How do you get a small protein to hold on to a set of helices where greasy side chains lie right next to charged ones? Our binder has to cover the leucines, valines and methionine while accommodating the lysines, arginines and glutamates beside them. The target is SctV, an inner membrane protein of type III secretion in Enterobacteriaceae, and our sequence may be just one domain of it.

Here is the target: MEENISVRNLKLIMESLALWAPREKDVITLVEHVRASLSRYICSKIAVSGEIKVVMLSGYIEDAIRKGIRQTSGGSFLNMDIEVSDEVMETLAHALRELRNAKKDFVLLVSVDIRRFVKRLIDNRFKSILVISYAEIDEAYTINVLKTI

And here is the starting minibinder, a helical chain of 72 residues: MSSEQLREVLFEILELLDDDSLMEEFIERYREYRRRRERGEPLSPYEEEVLKIVENNEDADRMYEEWRRRRQ

Predicted starting complex, target first:
């Protein structure tokens, strides 16, 4: 059974790459396409009784991160102004620490274009917190929003 | 997209899935599909994509060892 899951997941990954890699020059965007193709598997790993507990980011926070994304010939990188970066990180760290101290189980749910950058921003302090995008939500699952930061 | 970039995509996804057998499955598929191509047999689009990740068996072994180092 586990071997069948690995074979299935490998096929999904490579089929998604075959479809999108010729069209997409950006590693970050290509990763998001592949993750979306695995949405059913991702949801099955994080849901409890068909429910996914999420924490969302406000439009203000998401826009601040989005405005810091830089496009280069080699791909996309996050480069926020230092004052904005400090404000975003302080806001995120405060809220995420409170939720972890309260022993809440959750994942961060964010827009697809910023997902990887959000994960990188929090990874040093909150490595165990999963960050998913709306493209990774399978419609069979119910979303329970615990908080919007 | 270069083979290095595709490898980075693969590593990101393998980290997400946390399935140690998946890299081993990739290596087996790569060697099988490489042999089929050398015999002139047709490959599906996803099978061709497997062959773009690494250039040869030695490169596949290097990728596997790099993956193992990242895991521990």
């Amino acid at each position: 059974m586990e071997e069948n899951i690995s074979v299935r997941n490998l096929k999904l990954i490579m089929e998604s790459l075959a479809l999108w890699a010729p069209r997409e020059k950006d590693v970050i965007t290509l990763v998001e396409h592949v993750r979306a193709s695995l949405s059913r598997y991702i949801c099955s790993k994080i849901a409890v009784s068909g429910e996914i507990k999420v924490v969302m980011l406000s439009g203000y926070i998401e826009d601040a991160i989005r405005k810091g994304i830089r496009q280069t010939s080699g791909g996309s990188f996050l480069n926020m102004d230092i004052e904005v970066s400090d404000e975003v990180m302080e806001t995120l760290a405060h809220a995420l620490r409170e939720l972890r101290n309260a022993k809440k189980d959750f994942v961060l749910l964010v827009s697809v274009d910023i997902r990887r950058f959000v994960k990188r921003l929090i990874d040093n302090r909150f490595k165990s917190i999963l960050v998913i995008s709306y493209a990774e939500i399978d419609e069979a699952y119910t979303i329970n929003v615990l908080k919007t930061i | 997209m270069s083979s290095e970039q595709l490898r980075e995509v693969l590593f990101e996804i393998l980290e997400l899935l946390d399935d140690d057998s998946l890299m081993e499955e990739f290596i087996e598929r790569y060697r099988e599909y490489r042999r089929r191509r050398e015999r002139g047999e047709p490959l599906s689009p996803y099978e061709e994509e497997v062959l773009k990740i690494v250039e040869n068996n030695e490169d596949a072994d290097r990728m596997y060892e790099e993956w193992r180092r990242r895991r521990q």

Nothing here is measured: the structures are predictions, and each effect on binding is judged from how the modelled interface rates. Every trial alters the best binder so far, which we'll call the working design, and is compared with it.

## Trial 1: position 46

We begin with Y46L, which is predicted to bind worse. In the binder's third helix, tyrosine lies against the target's K11, M14 and E15. Leucine keeps M14 and E15 but loses the lysine, so that contact may matter. We keep the tyrosine.

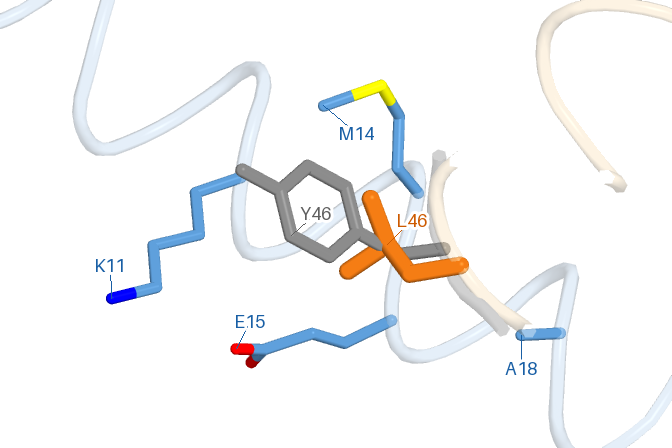
Y46L beside target K11, M14 and E15, with the old side chain gray, the new one orange and target residues blue. Dashes in these pictures mark polar contacts in a single prediction; a bond that most other predictions lack is treated as absent in the text.

## Trial 2: position 22

L22M ranks about the same. This leucine in helix 2 rests on the target's S6 and L10, and methionine covers both while adding N9. Another sizeable nonpolar side chain apparently serves equally well, and leucine stays.

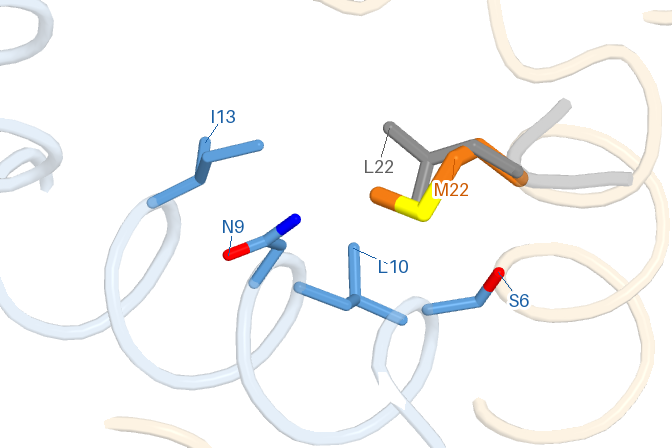
L22M near target S6, N9 and L10.

## Trial 3: positions 5 and 12

Q5R/E12D, both in helix 1, is a predicted loss. That may surprise you: arginine adds a hydrogen bond to the backbone of target G74, and aspartate forms salt bridges with target R35, R115 and R116. The binder's M1 does lose target V27, but the contacts don't clearly explain the result. We drop the pair.

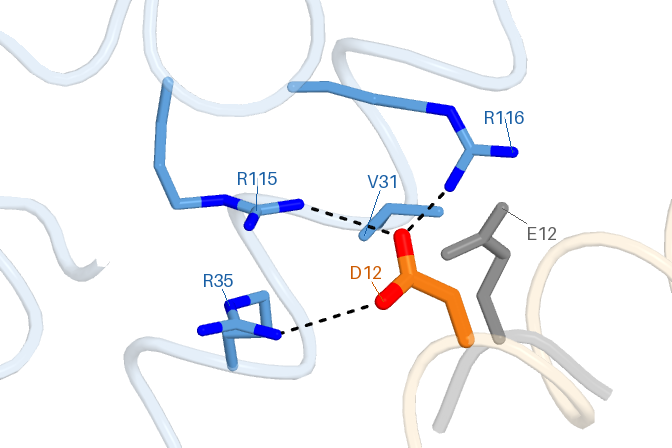
E12D among target V31, R35, R115 and R116.

## Trial 4: positions 9 and 19

V9T/D19E ranks far lower, and the complex can no longer be modelled reliably. The binder's V9 normally nestles among target V27, L30 and V31, while its loop residue D19 hydrogen-bonds to target S6. Threonine brings a hydroxyl to a greasy patch and glutamate lengthens the acid, so either could be responsible.

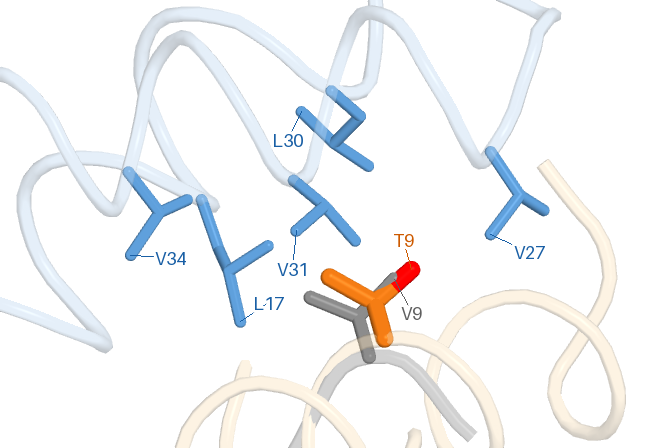
V9T beside target V27, L30 and V31.

## Trial 5: positions 8 and 19

E8L/D19N is predicted to bind far worse. Leucine gives up the glutamate's salt bridge to target R116 and only grazes V27. Asparagine keeps the bond to target S6 but carries no charge. The binder's L16, L17 and L22 each lose a contact too, suggesting a wider shift that we can't pin on one replacement.

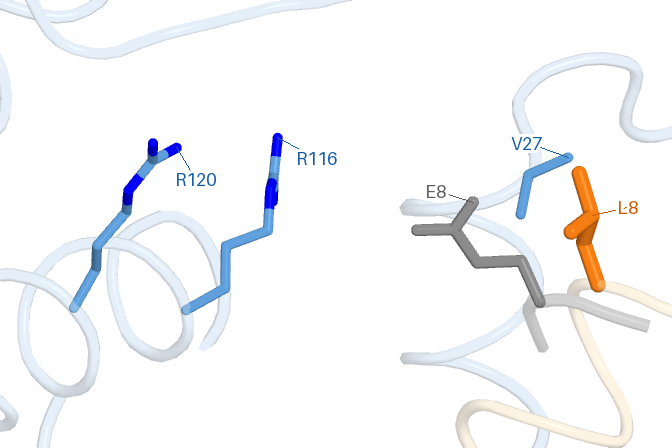
E8L near target V27, R116 and R120.

## Trial 6: position 1

M1H leaves the ranking essentially unchanged. The terminal methionine lies along target K25, D26, V27 and L30. Histidine keeps K25 and L30 and hydrogen-bonds to the backbone of A21 and E24, perhaps an even trade. We stay with methionine.

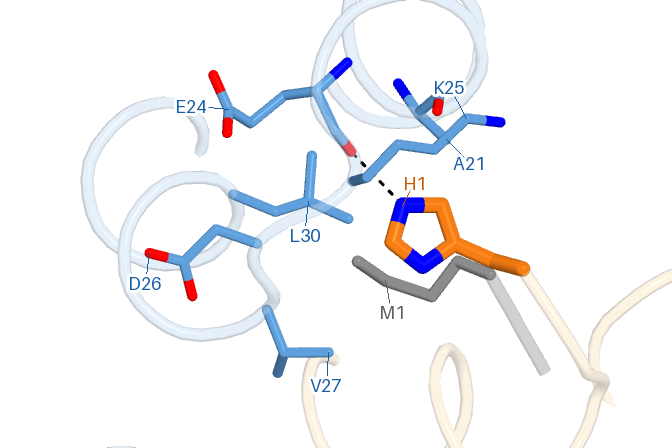
M1H beside target A21, E24, K25 and L30.

## Trial 7: positions 16 and 49

L16A/E49D is expected to reduce affinity. The binder's L16 leans on target R35 and I42, and its E49 on target L17 and A18. Both shorter side chains merely brush the surface, so lost packing is a plausible cause. Neither is kept.

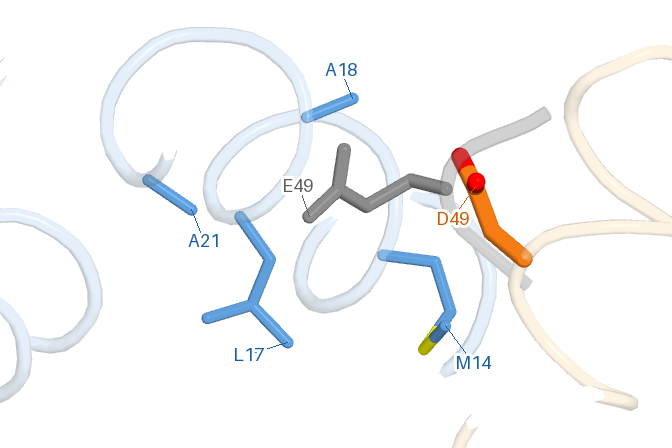
E49D facing target M14, L17 and A18.

## Trial 8: position 9

V9L alone brings a large predicted loss, with no trustworthy model of the complex. Leucine is just as nonpolar as valine, but longer and differently branched. I infer that the space among target V27, L30 and V31 is particular about size and shape.

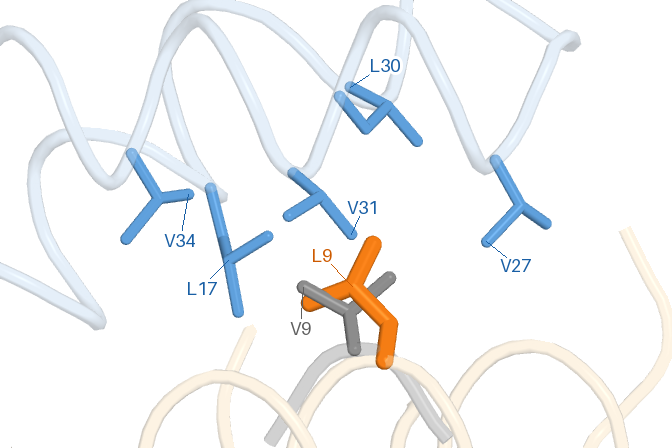
V9L among target V27, L30 and V31.

## Trial 9: position 19

D19L also ranks far lower and leaves the binder's placement uncertain. Leucine's side chain cannot make aspartate's hydrogen bond to target S6. Yet asparagine kept that bond in a pair that fared badly, so charge or loop geometry may count too. Aspartate stays.

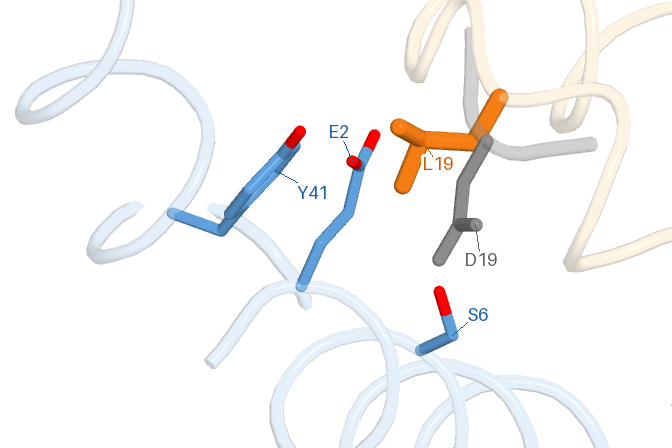
D19L near target E2, S6 and Y41.

## Trial 10: positions 21 and 46

S21H/Y46D is predicted to bind better and becomes the working design. Histidine gives up serine's hydrogen bond to target S6 and only skims E2 and S6. Aspartate forms a salt bridge with target K11 and still touches M14 and E15, despite sharing E15's charge. The binder's E8 loses its bridge to target R116, so that link seems dispensable. Engaging K11 would fit what we saw with Y46L, but we can't separate these two replacements.

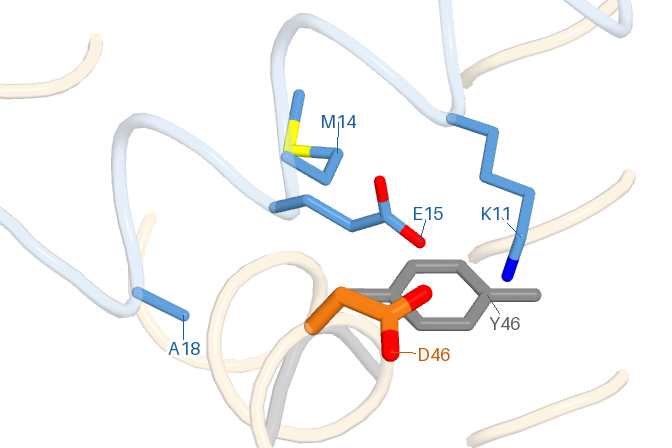
Y46D beside target K11, M14 and E15.

## Trial 11: position 25

With E25L we get a predicted gain, and we carry it forward. The glutamate in helix 2 sits against target V7 and L10, both nonpolar. Leucine keeps them and adds S6. The likely advantage is covering a greasy surface without pulling a charge away from water.

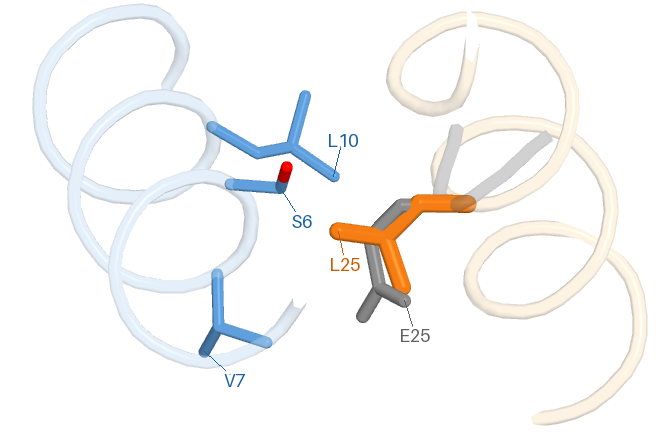
E25L against target S6, V7 and L10.

## Trial 12: positions 29 and 49

R29D/E49D is expected to hurt. Position 29 has only a glancing contact with target L10, before and after. D49 gains a hydrogen bond to the backbone of target A18 but loses L17, and the binder's L25 slips off target L10. Thinner nonpolar coverage may be the cost, and we discard the pair.

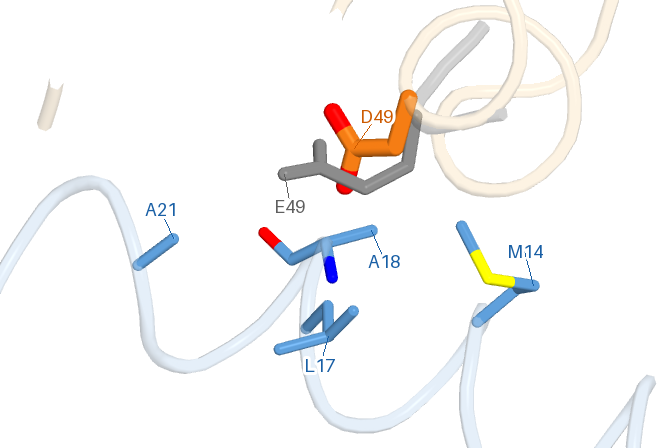
E49D near target L17, A18 and A21.

## Trial 13: positions 12 and 22

E12Y/L22T ranks far lower. Tyrosine touches target V31, as glutamate does. Threonine keeps target L10 and hydrogen-bonds to S6, while the binder's V9 loses target V27. A small polar residue may cover this patch poorly, though the tyrosine could equally be at fault.

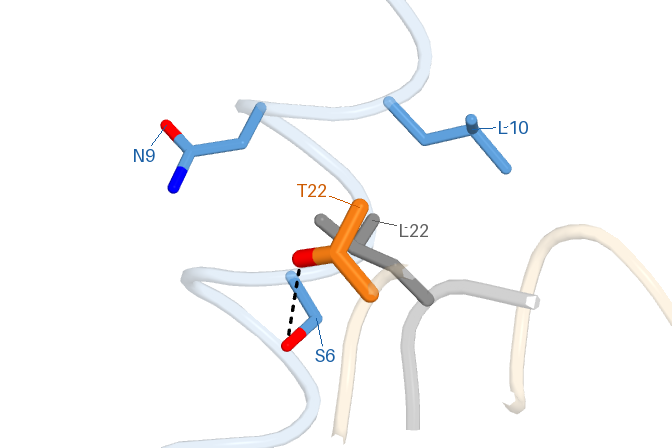
L22T beside target S6, N9 and L10.

## Trial 14: positions 6 and 22

For L6I/L22N the predicted loss is large, and no dependable complex emerges. The binder's L6 only brushes target A21 and L30, whereas L22 sits squarely on S6 and L10. A polar amide might suit that spot badly, but its effect isn't isolated.

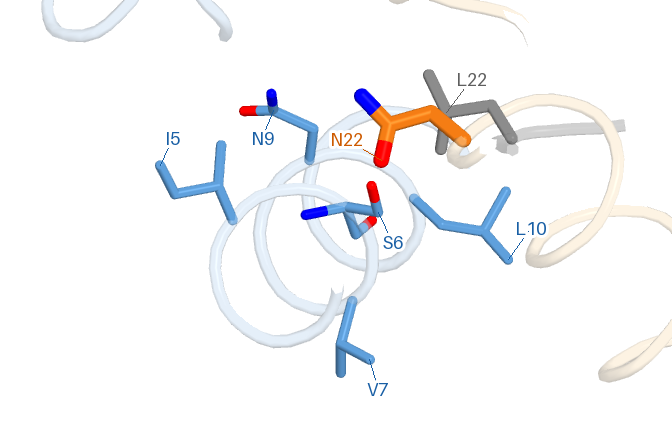
L22N laid onto the working design's pose, near target S6, N9 and L10.

## Trial 15: positions 22 and 53

L22Q/I53G is predicted to bind far worse, again without a reliable placement. Position 22 turns polar once more, and glycine removes the isoleucine that meets target M14. Glycine also tends to weaken helices, so several explanations are open.

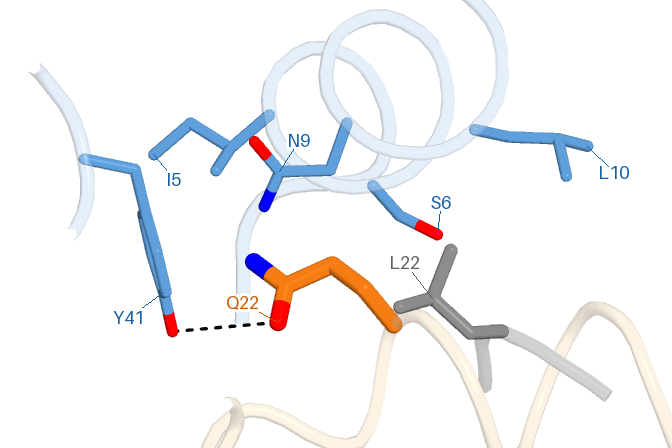
L22Q near target S6, N9 and L10.

## Trial 16: positions 5 and 6

Q5W/L6I is expected to reduce affinity sharply. Glutamine touches target V27, and tryptophan spreads over K25, V27 and L30, while isoleucine settles against target L17 and A21. But the binder's M1 loses V27 and L30, perhaps crowded out by the ring. We keep neither replacement.

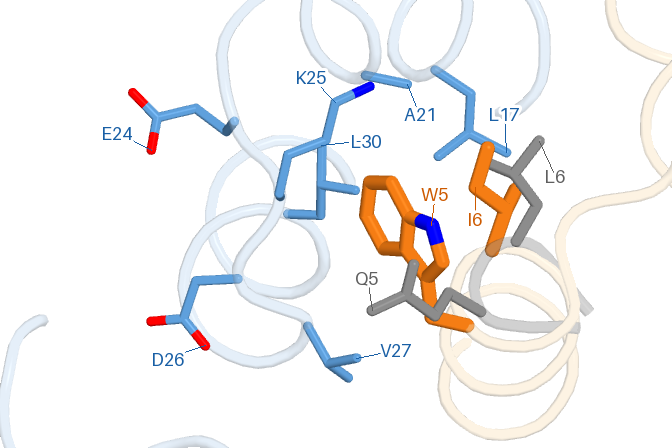
Q5W/L6I beside target L17, A21, K25, V27 and L30.

## Trial 17: positions 14 and 63

L14F/M63F ranks higher and becomes the working design. The leucine in helix 1 has no lasting contact with the target, but phenylalanine reaches target L10 and I13. Position 63, in helix 4, makes no consistent contact either way. The added nonpolar packing is the likelier explanation, though F63 could act through the binder's fold.

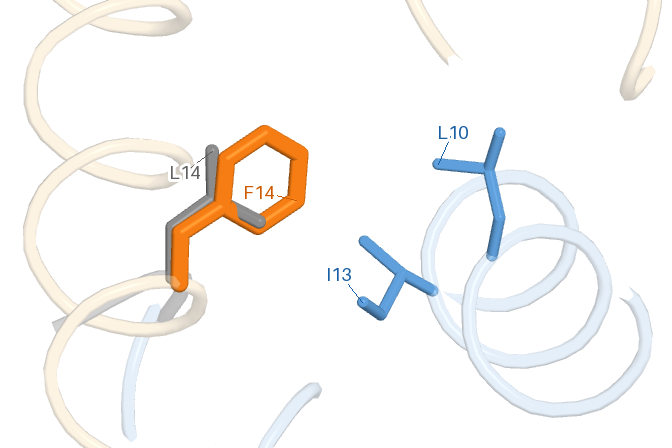
L14F against target L10 and I13.

## What this target wants

Our best design carries L14F/S21H/E25L/Y46D/M63F. It ranks far higher than the start, and its interface is predicted with confidence.

Here is its sequence: MSSEQLREVLFEIFELLDDDHLMELFIERYREYRRRRERGEPLSPDEEEVLKIVENNEDADRFYEEWRRRRQ

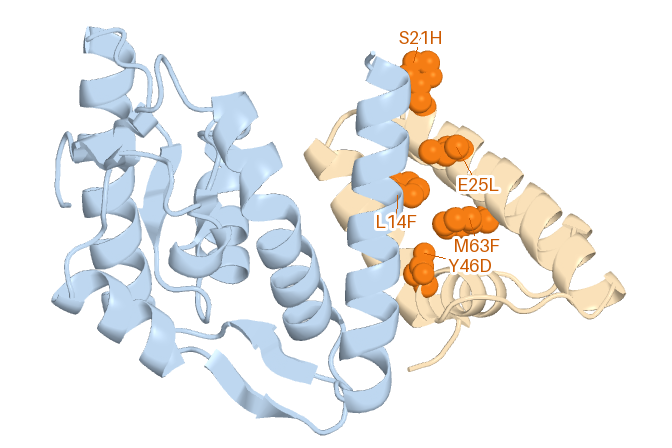
The whole final complex, with the target pale blue, the binder pale orange and side chains that differ from the start as orange spheres.

The predictions favor a well-fitted nonpolar core. Binder F14, L22, L25 and F26 surround target L10, with methionine also tolerated at 22. Binder F26, V50 and I53 cover target M14. Along helix 1, the compact V9 fits against target V27, L30 and V31, while binder I13, L16 and L17 extend the contact to target V34, R35, L38 and Y41.

At the edges, they favor aspartate at binder position 19 for target S6, aspartate at 46 for target K11, and the longer glutamate at 49, although the evidence for the last two comes from paired replacements.

They argue against leucine at 9, 19 or 46 and, less directly, against polar residues at 22, a shortened side chain at 16 and a bulky ring at 5. New salt bridges and hydrogen bonds don't guarantee a predicted gain, so always check what happens to the packing around them.